# Designing a nanobody against ribonuclease VapC

The starting design is a 122-residue nanobody that sits against a largely helical face of the bacterial ribonuclease VapC.

Target: MTRAFLDSNVVVYAFSDDPRNGVAEELLGRGCEISVQVLNEFAHVARRKLGLSWAEICDAVEAITTLSRTVHPLDLVTHQDAVRLAERHKFGFYDALIVASALRAGCTVLHSEDLQHGLVVEGQLRIENPFRAE

Starting design: QVQLVESGGGSVQPGESLRLSCQASGRSFILPEMAWYRQAPGKQRELVARIDPAGDATYGDSAWGRFTISRDNTRNTVYLQMTSLNVEDTAVYYCNGTAIILSPGVSREDYWGRGTQVTVSS

Structure prediction before any mutation:
């Protein structure tokens, strides 16, 4: 039974006029899991790049949280895990936060465009790029 | 965009039961809240029941204790189980929901089904 976690840009594409929109919408609709950090990054990008009003962002976040199986909070343990992962794997820190959250959630797949497709983190979490052409 | 389609209406005798279904279809949407309304001849449309994504329900006065609303989020379907029907329940039953459309551009839009007739006659 696969429990999958979504990276921030997958969620952003679900609300974008972009060729990746269809795949992203399908993933968002599966009942995947996310971190609150994904919502933070979504709100920032939605405001600055998609031009959504705060009312529209509120509606979008409601849609995201309704579709998600679980929205995981950030806490100090997750932060500390992220620091270790960023050092070990040379992840950007916000990517490391999302990876740490996915690991703590017990997920086995993280859908990410930017992280290395096929990487297995801690023998548990496989990174999959859902937008690969093949 | 979004289409709501009711089914399960029909003619029954007093005291019998019916189960209504409403299936939502479309692209790039979600329905946080779904509801059943009804309109009897010569009367105003009235709320029967409302349900949120978590399954928490609110009932109108006419439905109290006799009707149960439920939903299946994986099928985008809402149900109304009606028991102990009486002649006063004769009405067209409408499915309703306010959708959040995900793209292009986020919007919140109200949708209604065409309705399904329920007739209770002795």

Numbering is sequential along each chain, not by an antibody scheme. In the binder's CDR3, L102, S103 and V106 gather around target F15, while I100 and R108 meet target D59 and E62. In CDR1, I30 rests on target A63, T66 and L67, and S28 hydrogen-bonds to target E25. CDR2's P53 touches target T66.

All structures and outcomes here are computed predictions, unconfirmed by experiment. Each candidate edits the reference, the best binder so far.

## Candidate 1

What does S103G do in CDR3?

Result: It is expected to be a much stronger binder and becomes the reference. Serine lay against target F15, whereas glycine only grazes that area. Binder L102 gains target A63 and L67, suggesting that glycine's flexibility lets the loop settle differently.

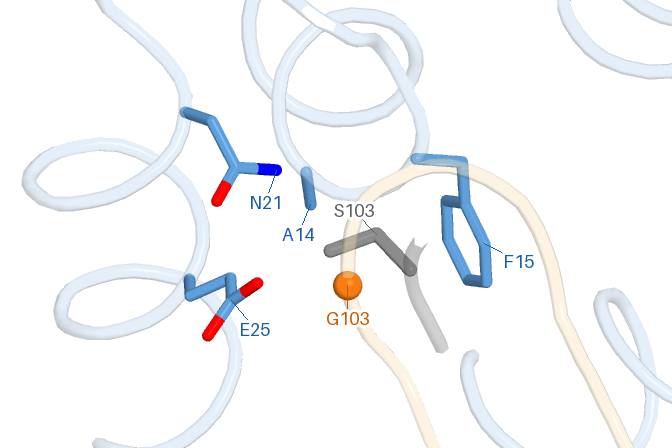
S103G beside target A14, F15, N21 and E25, with the old side chain gray, the new orange and target residues blue. Only one of the repeated predictions is pictured each time, with dashes for its possible hydrogen bonds; the discussion ignores those that don't recur across predictions.

## Candidate 2

How does V106P fare in CDR3?

Result: A weaker binder is expected. Proline keeps target F15 and E56 but trades D59 and A60 for L52. Binder G105 loses its backbone hydrogen bond to target F15 while G103 gains one to target A14, so the rigid ring may reshape the loop.

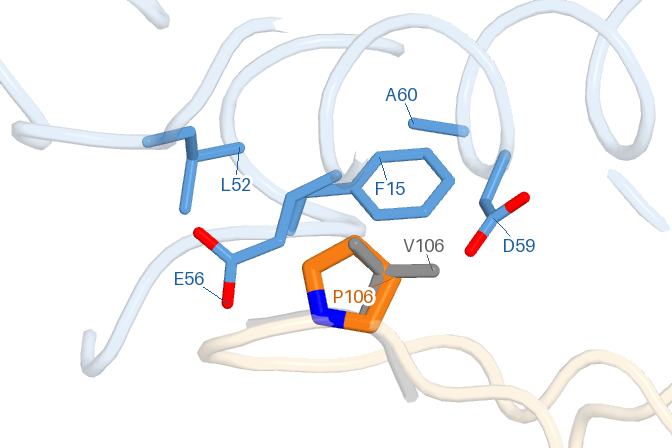
V106P with target F15, L52, E56, D59 and A60.

## Candidate 3

What follows from A54H in CDR2?

Result: This candidate is expected to bind much more weakly. Alanine had no consistent partner, and histidine reaches target R69. However, CDR3 loses contacts with target F15, E56 and A63, so accommodating the ring may disturb the distant loop.

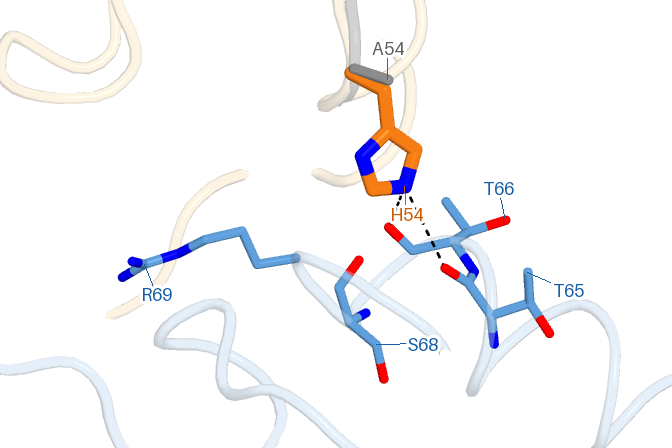
A54H near target T66 and R69, with the old binder overlaid on the new pose.

## Candidate 4

What about I30E + G103T + P104L?

Result: Expect a much weaker binder. No reliable pose emerges. Glutamate puts a negative charge where isoleucine met target E62, A63, T66 and L67, a plausible mismatch. Losing the flexible glycine, or the proline that touched target D17, could also matter.

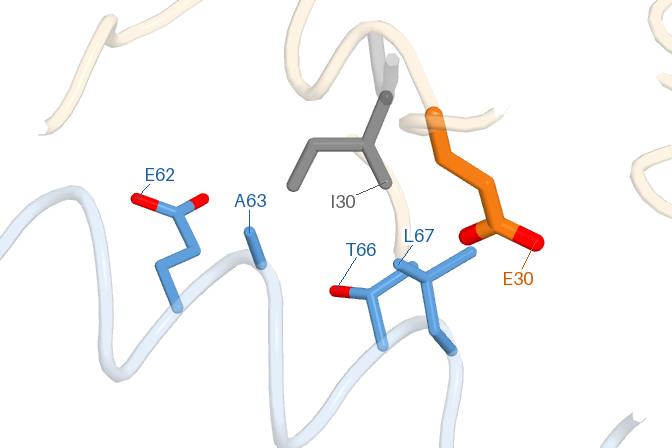
I30E overlaid on the reference pose, with target E62, A63, T66 and L67.

## Candidate 5

How does S28R + P32N + L102M compare?

Result: It is expected to be a far weaker binder, with an uncertain placement. The edits replace a hydrogen-bond partner of target E25, a proline against target E62 and a leucine against target F15, A63 and L67. Their effects cannot be separated.

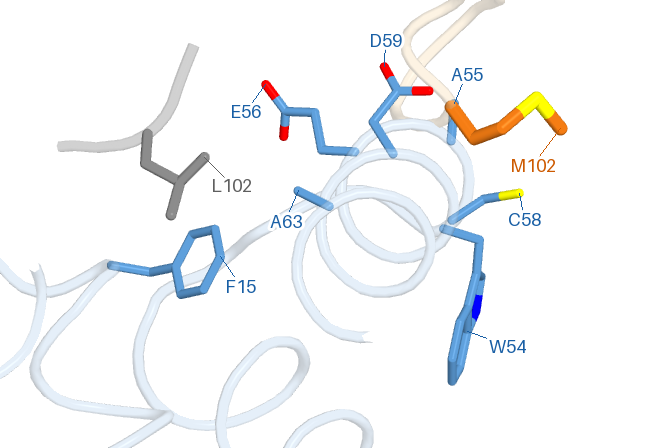
L102M overlaid on the reference pose, near target F15, D59 and A63.

## Candidate 6

What happens with P32I + P104Q + V106P?

Result: A much weaker binder is expected, and no dependable pose is found. The prolines that touched target E62 and D17 go, and another appears beside target F15. Moving these backbone restraints could distort either loop.

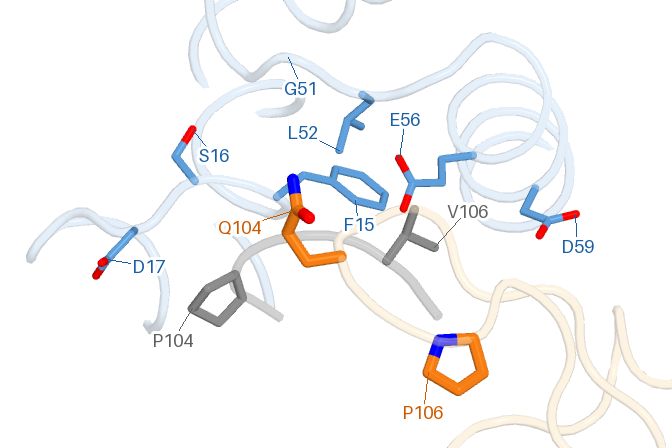
V106P and P104Q overlaid on the reference pose, near target F15, D17 and E56.

## Candidate 7

How does the CDR3 pair G103R + V106P do?

Result: The pair is expected to give a far weaker binder. Arginine brings bulk and positive charge where glycine skimmed target F15 and E25, and proline stiffens the loop. Without a trustworthy pose, contacts cannot explain the loss.

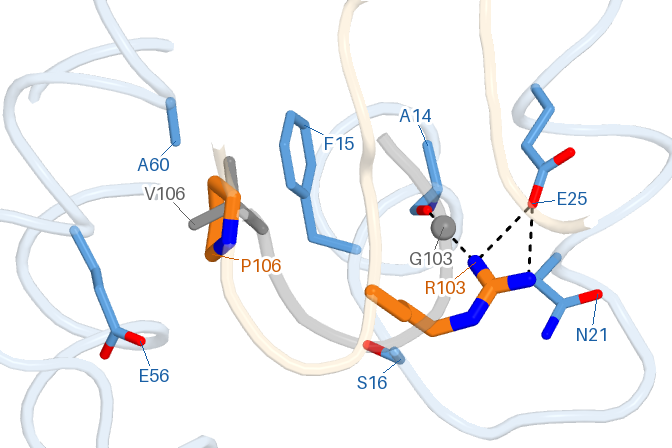
V106P and G103R with target A14, F15, E25 and E56.

## Candidate 8

And I30V + G103R + V106P?

Result: This is expected to be a stronger binder, and all three edits enter the reference. R103 forms a salt bridge with target E25, hydrogen-bonds to the backbone of A14 and lies against F15 and N21. Binder P106 covers target F15, L52, E56 and A60. Binder V30 keeps target A63, T66 and L67 but releases E62.

Only I30V separates this from candidate 7, so one methyl group matters greatly in this setting. The smaller side chain may let the altered CDR3 seat itself.

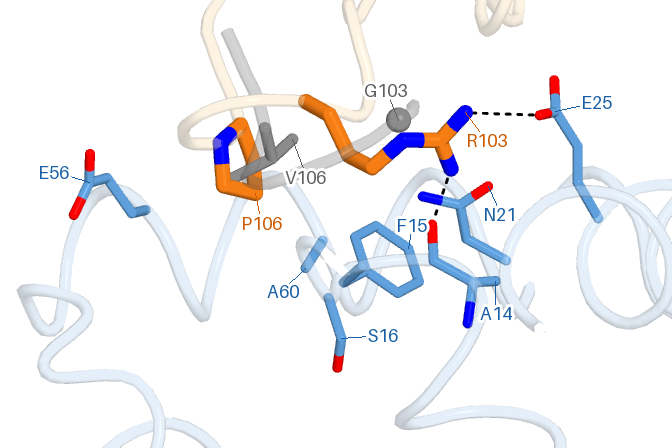
V106P and G103R among target A14, F15, N21, E25 and A60.

## Candidate 9

What is the effect of R103K + P106L?

Result: The candidate is expected to be much weaker. Lysine keeps the charge but loses the salt bridge to target E25 and the hydrogen bond to A14, perhaps for want of arginine's broad guanidinium group. Leucine gives up target L52, so either edit may contribute.

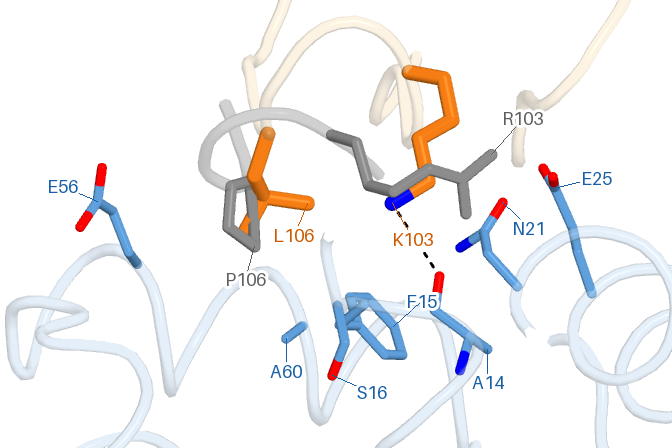
P106L and R103K with target A14, F15, E25 and E56.

## Candidate 10

What does F29N do in CDR1?

Result: It is expected to make a much weaker binder, with no reliable pose. F29 had no lasting target contact, so lost packing against the target cannot explain this. The ring may support CDR1's shape from within.

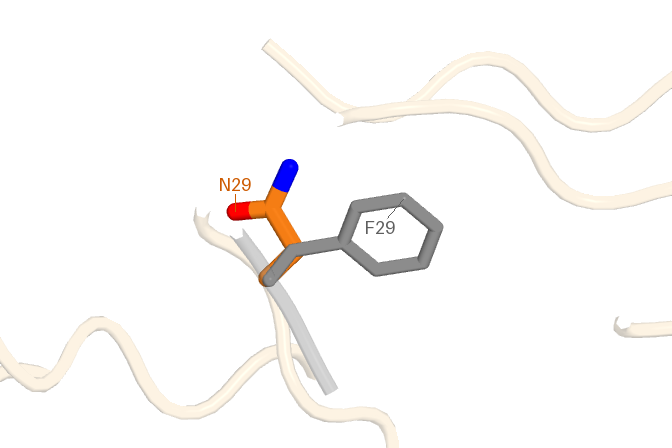
F29N overlaid on the reference pose, with no target residue close enough to draw.

## Candidate 11

How does V30M + P32N + S107W fare?

Result: Expect a far weaker binder, whose placement is unresolved. Methionine lengthens the side chain facing target A63, T66 and L67, asparagine replaces the proline by target E62, and tryptophan adds bulk where serine brushed target D59. Crowding or altered loop shape could be responsible.

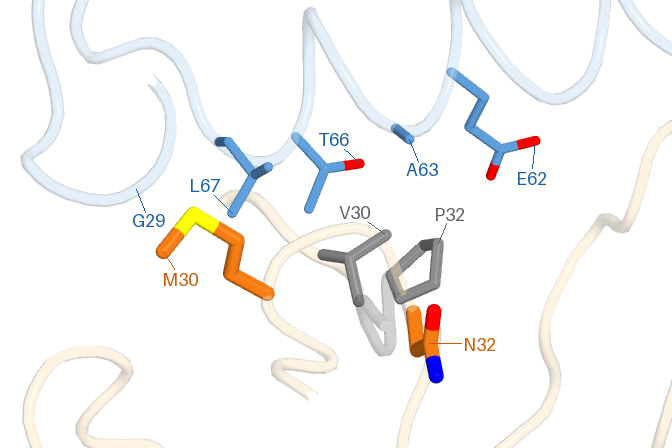
V30M and P32N overlaid on the reference pose, near target E62, A63, T66 and L67.

## Candidate 12

What comes of V30I + L102Y?

Result: A much weaker binder is expected. Isoleucine touches the same residues as valine, and tyrosine adds target L67 to F15 and E25. Yet binder R103 loses target A14 and F15, and binder I100 loses target A63. The added bulk of either edit may displace CDR3.

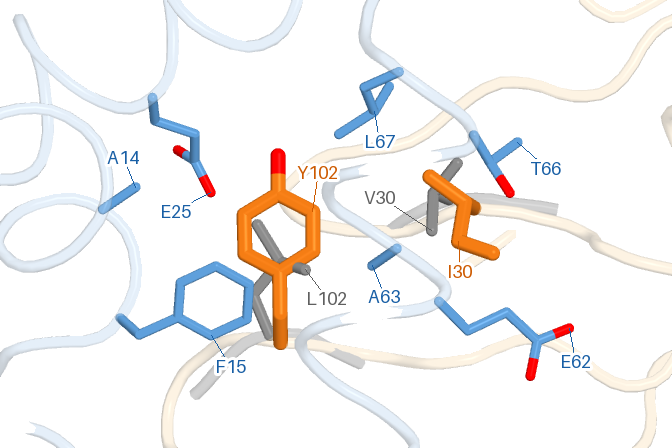
L102Y and V30I with target F15, E25, A63, T66 and L67.

## Candidate 13

How does V30I + T98H + P106V compare?

Result: It is expected to bind far more weakly. Position 30 keeps its partners, position 98 still has no steady one, and V106 adds target D59. In CDR1, S28 loses its hydrogen bond to target E25 and P32 leaves target E62. As in candidates 7 and 12, I30 accompanies R103, possibly a poor pairing.

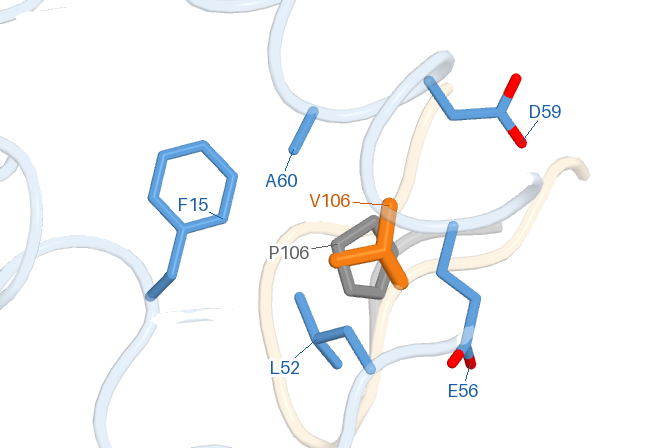
P106V with target F15, L52, E56, D59 and A60.

## Candidate 14

What happens with G105Q + R108K in CDR3?

Result: The binder is expected to be about as strong, and the reference stays. Glutamine rests on target E56, which glycine only brushed. Lysine keeps the salt bridge to target E62 but loses that to D59. The effects may be small or may cancel.

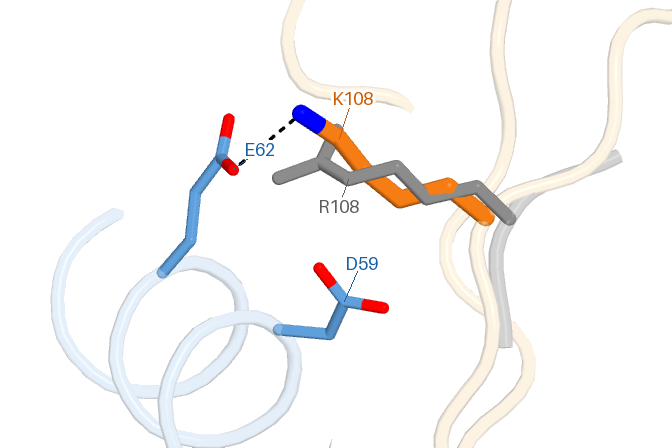
R108K with target D59 and E62.

## Candidate 15

What about P53Y + G105R?

Result: A stronger binder is expected, and both edits join the reference. Tyrosine extends proline's contact with target T66 to L67. Arginine forms a salt bridge with target E56 and a hydrogen bond to the backbone of G51. Binder V30 and P32 lose target T66 and E62, respectively. Both new side chains suit their surroundings, but neither is tested alone.

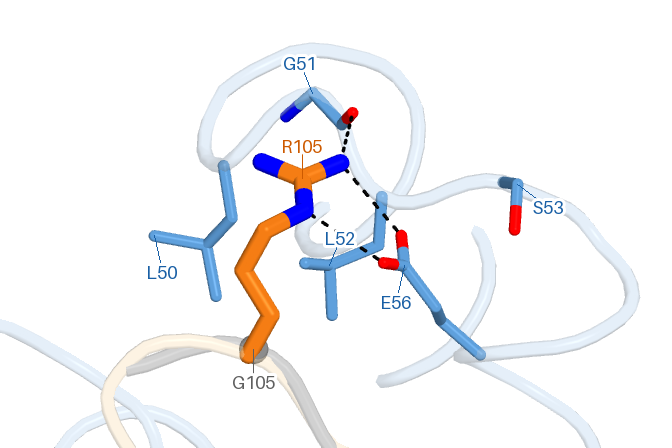
G105R with target G51, L52 and E56.

## Candidate 16

How does Y53Q + P106V do?

Result: It is expected to be a much weaker binder. The pose shifts, and glutamine leaves target T66 for G29, R30 and G31, while hydrogen-bonding to the backbone of L67. Valine gains target D59 but loses L52 and E56, and binder S28 loses its bond to target E25. The new contacts apparently fail to replace the old.

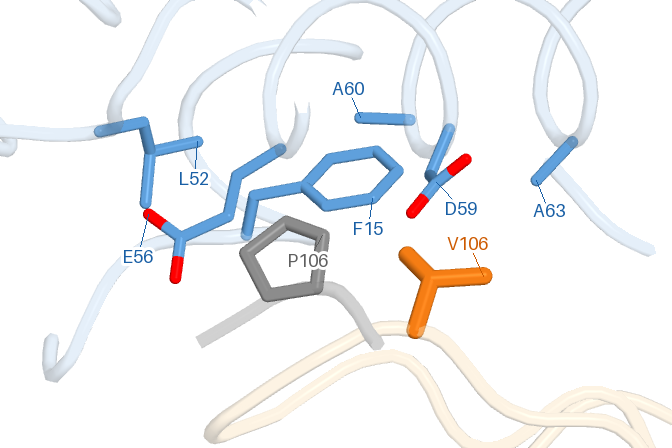
P106V with target F15, L52, E56, D59 and A60.

## The final design

Candidate 15 is the best overall, carrying I30V + P53Y + S103R + G105R + V106P. It has a confidently modelled interface and is expected to be a much stronger binder than the start.

Final design: QVQLVESGGGSVQPGESLRLSCQASGRSFVLPEMAWYRQAPGKQRELVARIDYAGDATYGDSAWGRFTISRDNTRNTVYLQMTSLNVEDTAVYYCNGTAIILRPRPSREDYWGRGTQVTVSS

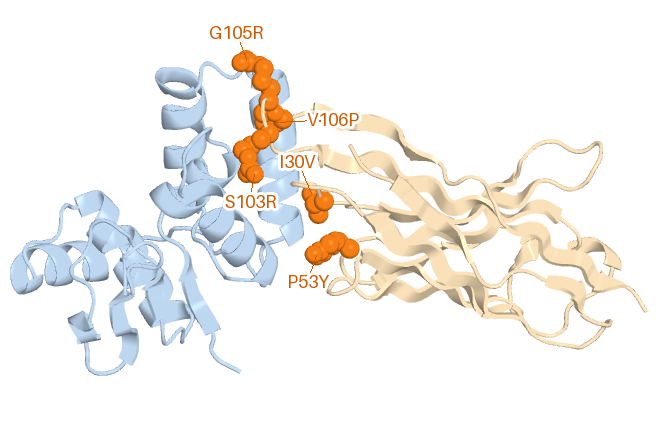
The final complex, with the target pale blue, the binder pale orange and changed side chains as orange spheres.

## What this target wants

The predictions favor nonpolar packing bordered by positive charge. Binder L102 and P106 cover target F15, while V30, Y53 and I100 cover the helix bearing target A63, T66 and L67. Arginines at binder 103, 105 and 108 pair with target E25, E56 and D59/E62, respectively, and the first two also bond to the target's backbone. Binder S28 adds hydrogen bonding to target E25.

These preferences depend on context: R103 with P106 is favored alongside V30, but not I30. The predictions argue against asparagine at binder 29 and histidine at 54. Less certainly, since the edits came in groups, they discourage larger or acidic side chains at 30, replacing P32, P104 or L102, and lysine at 103.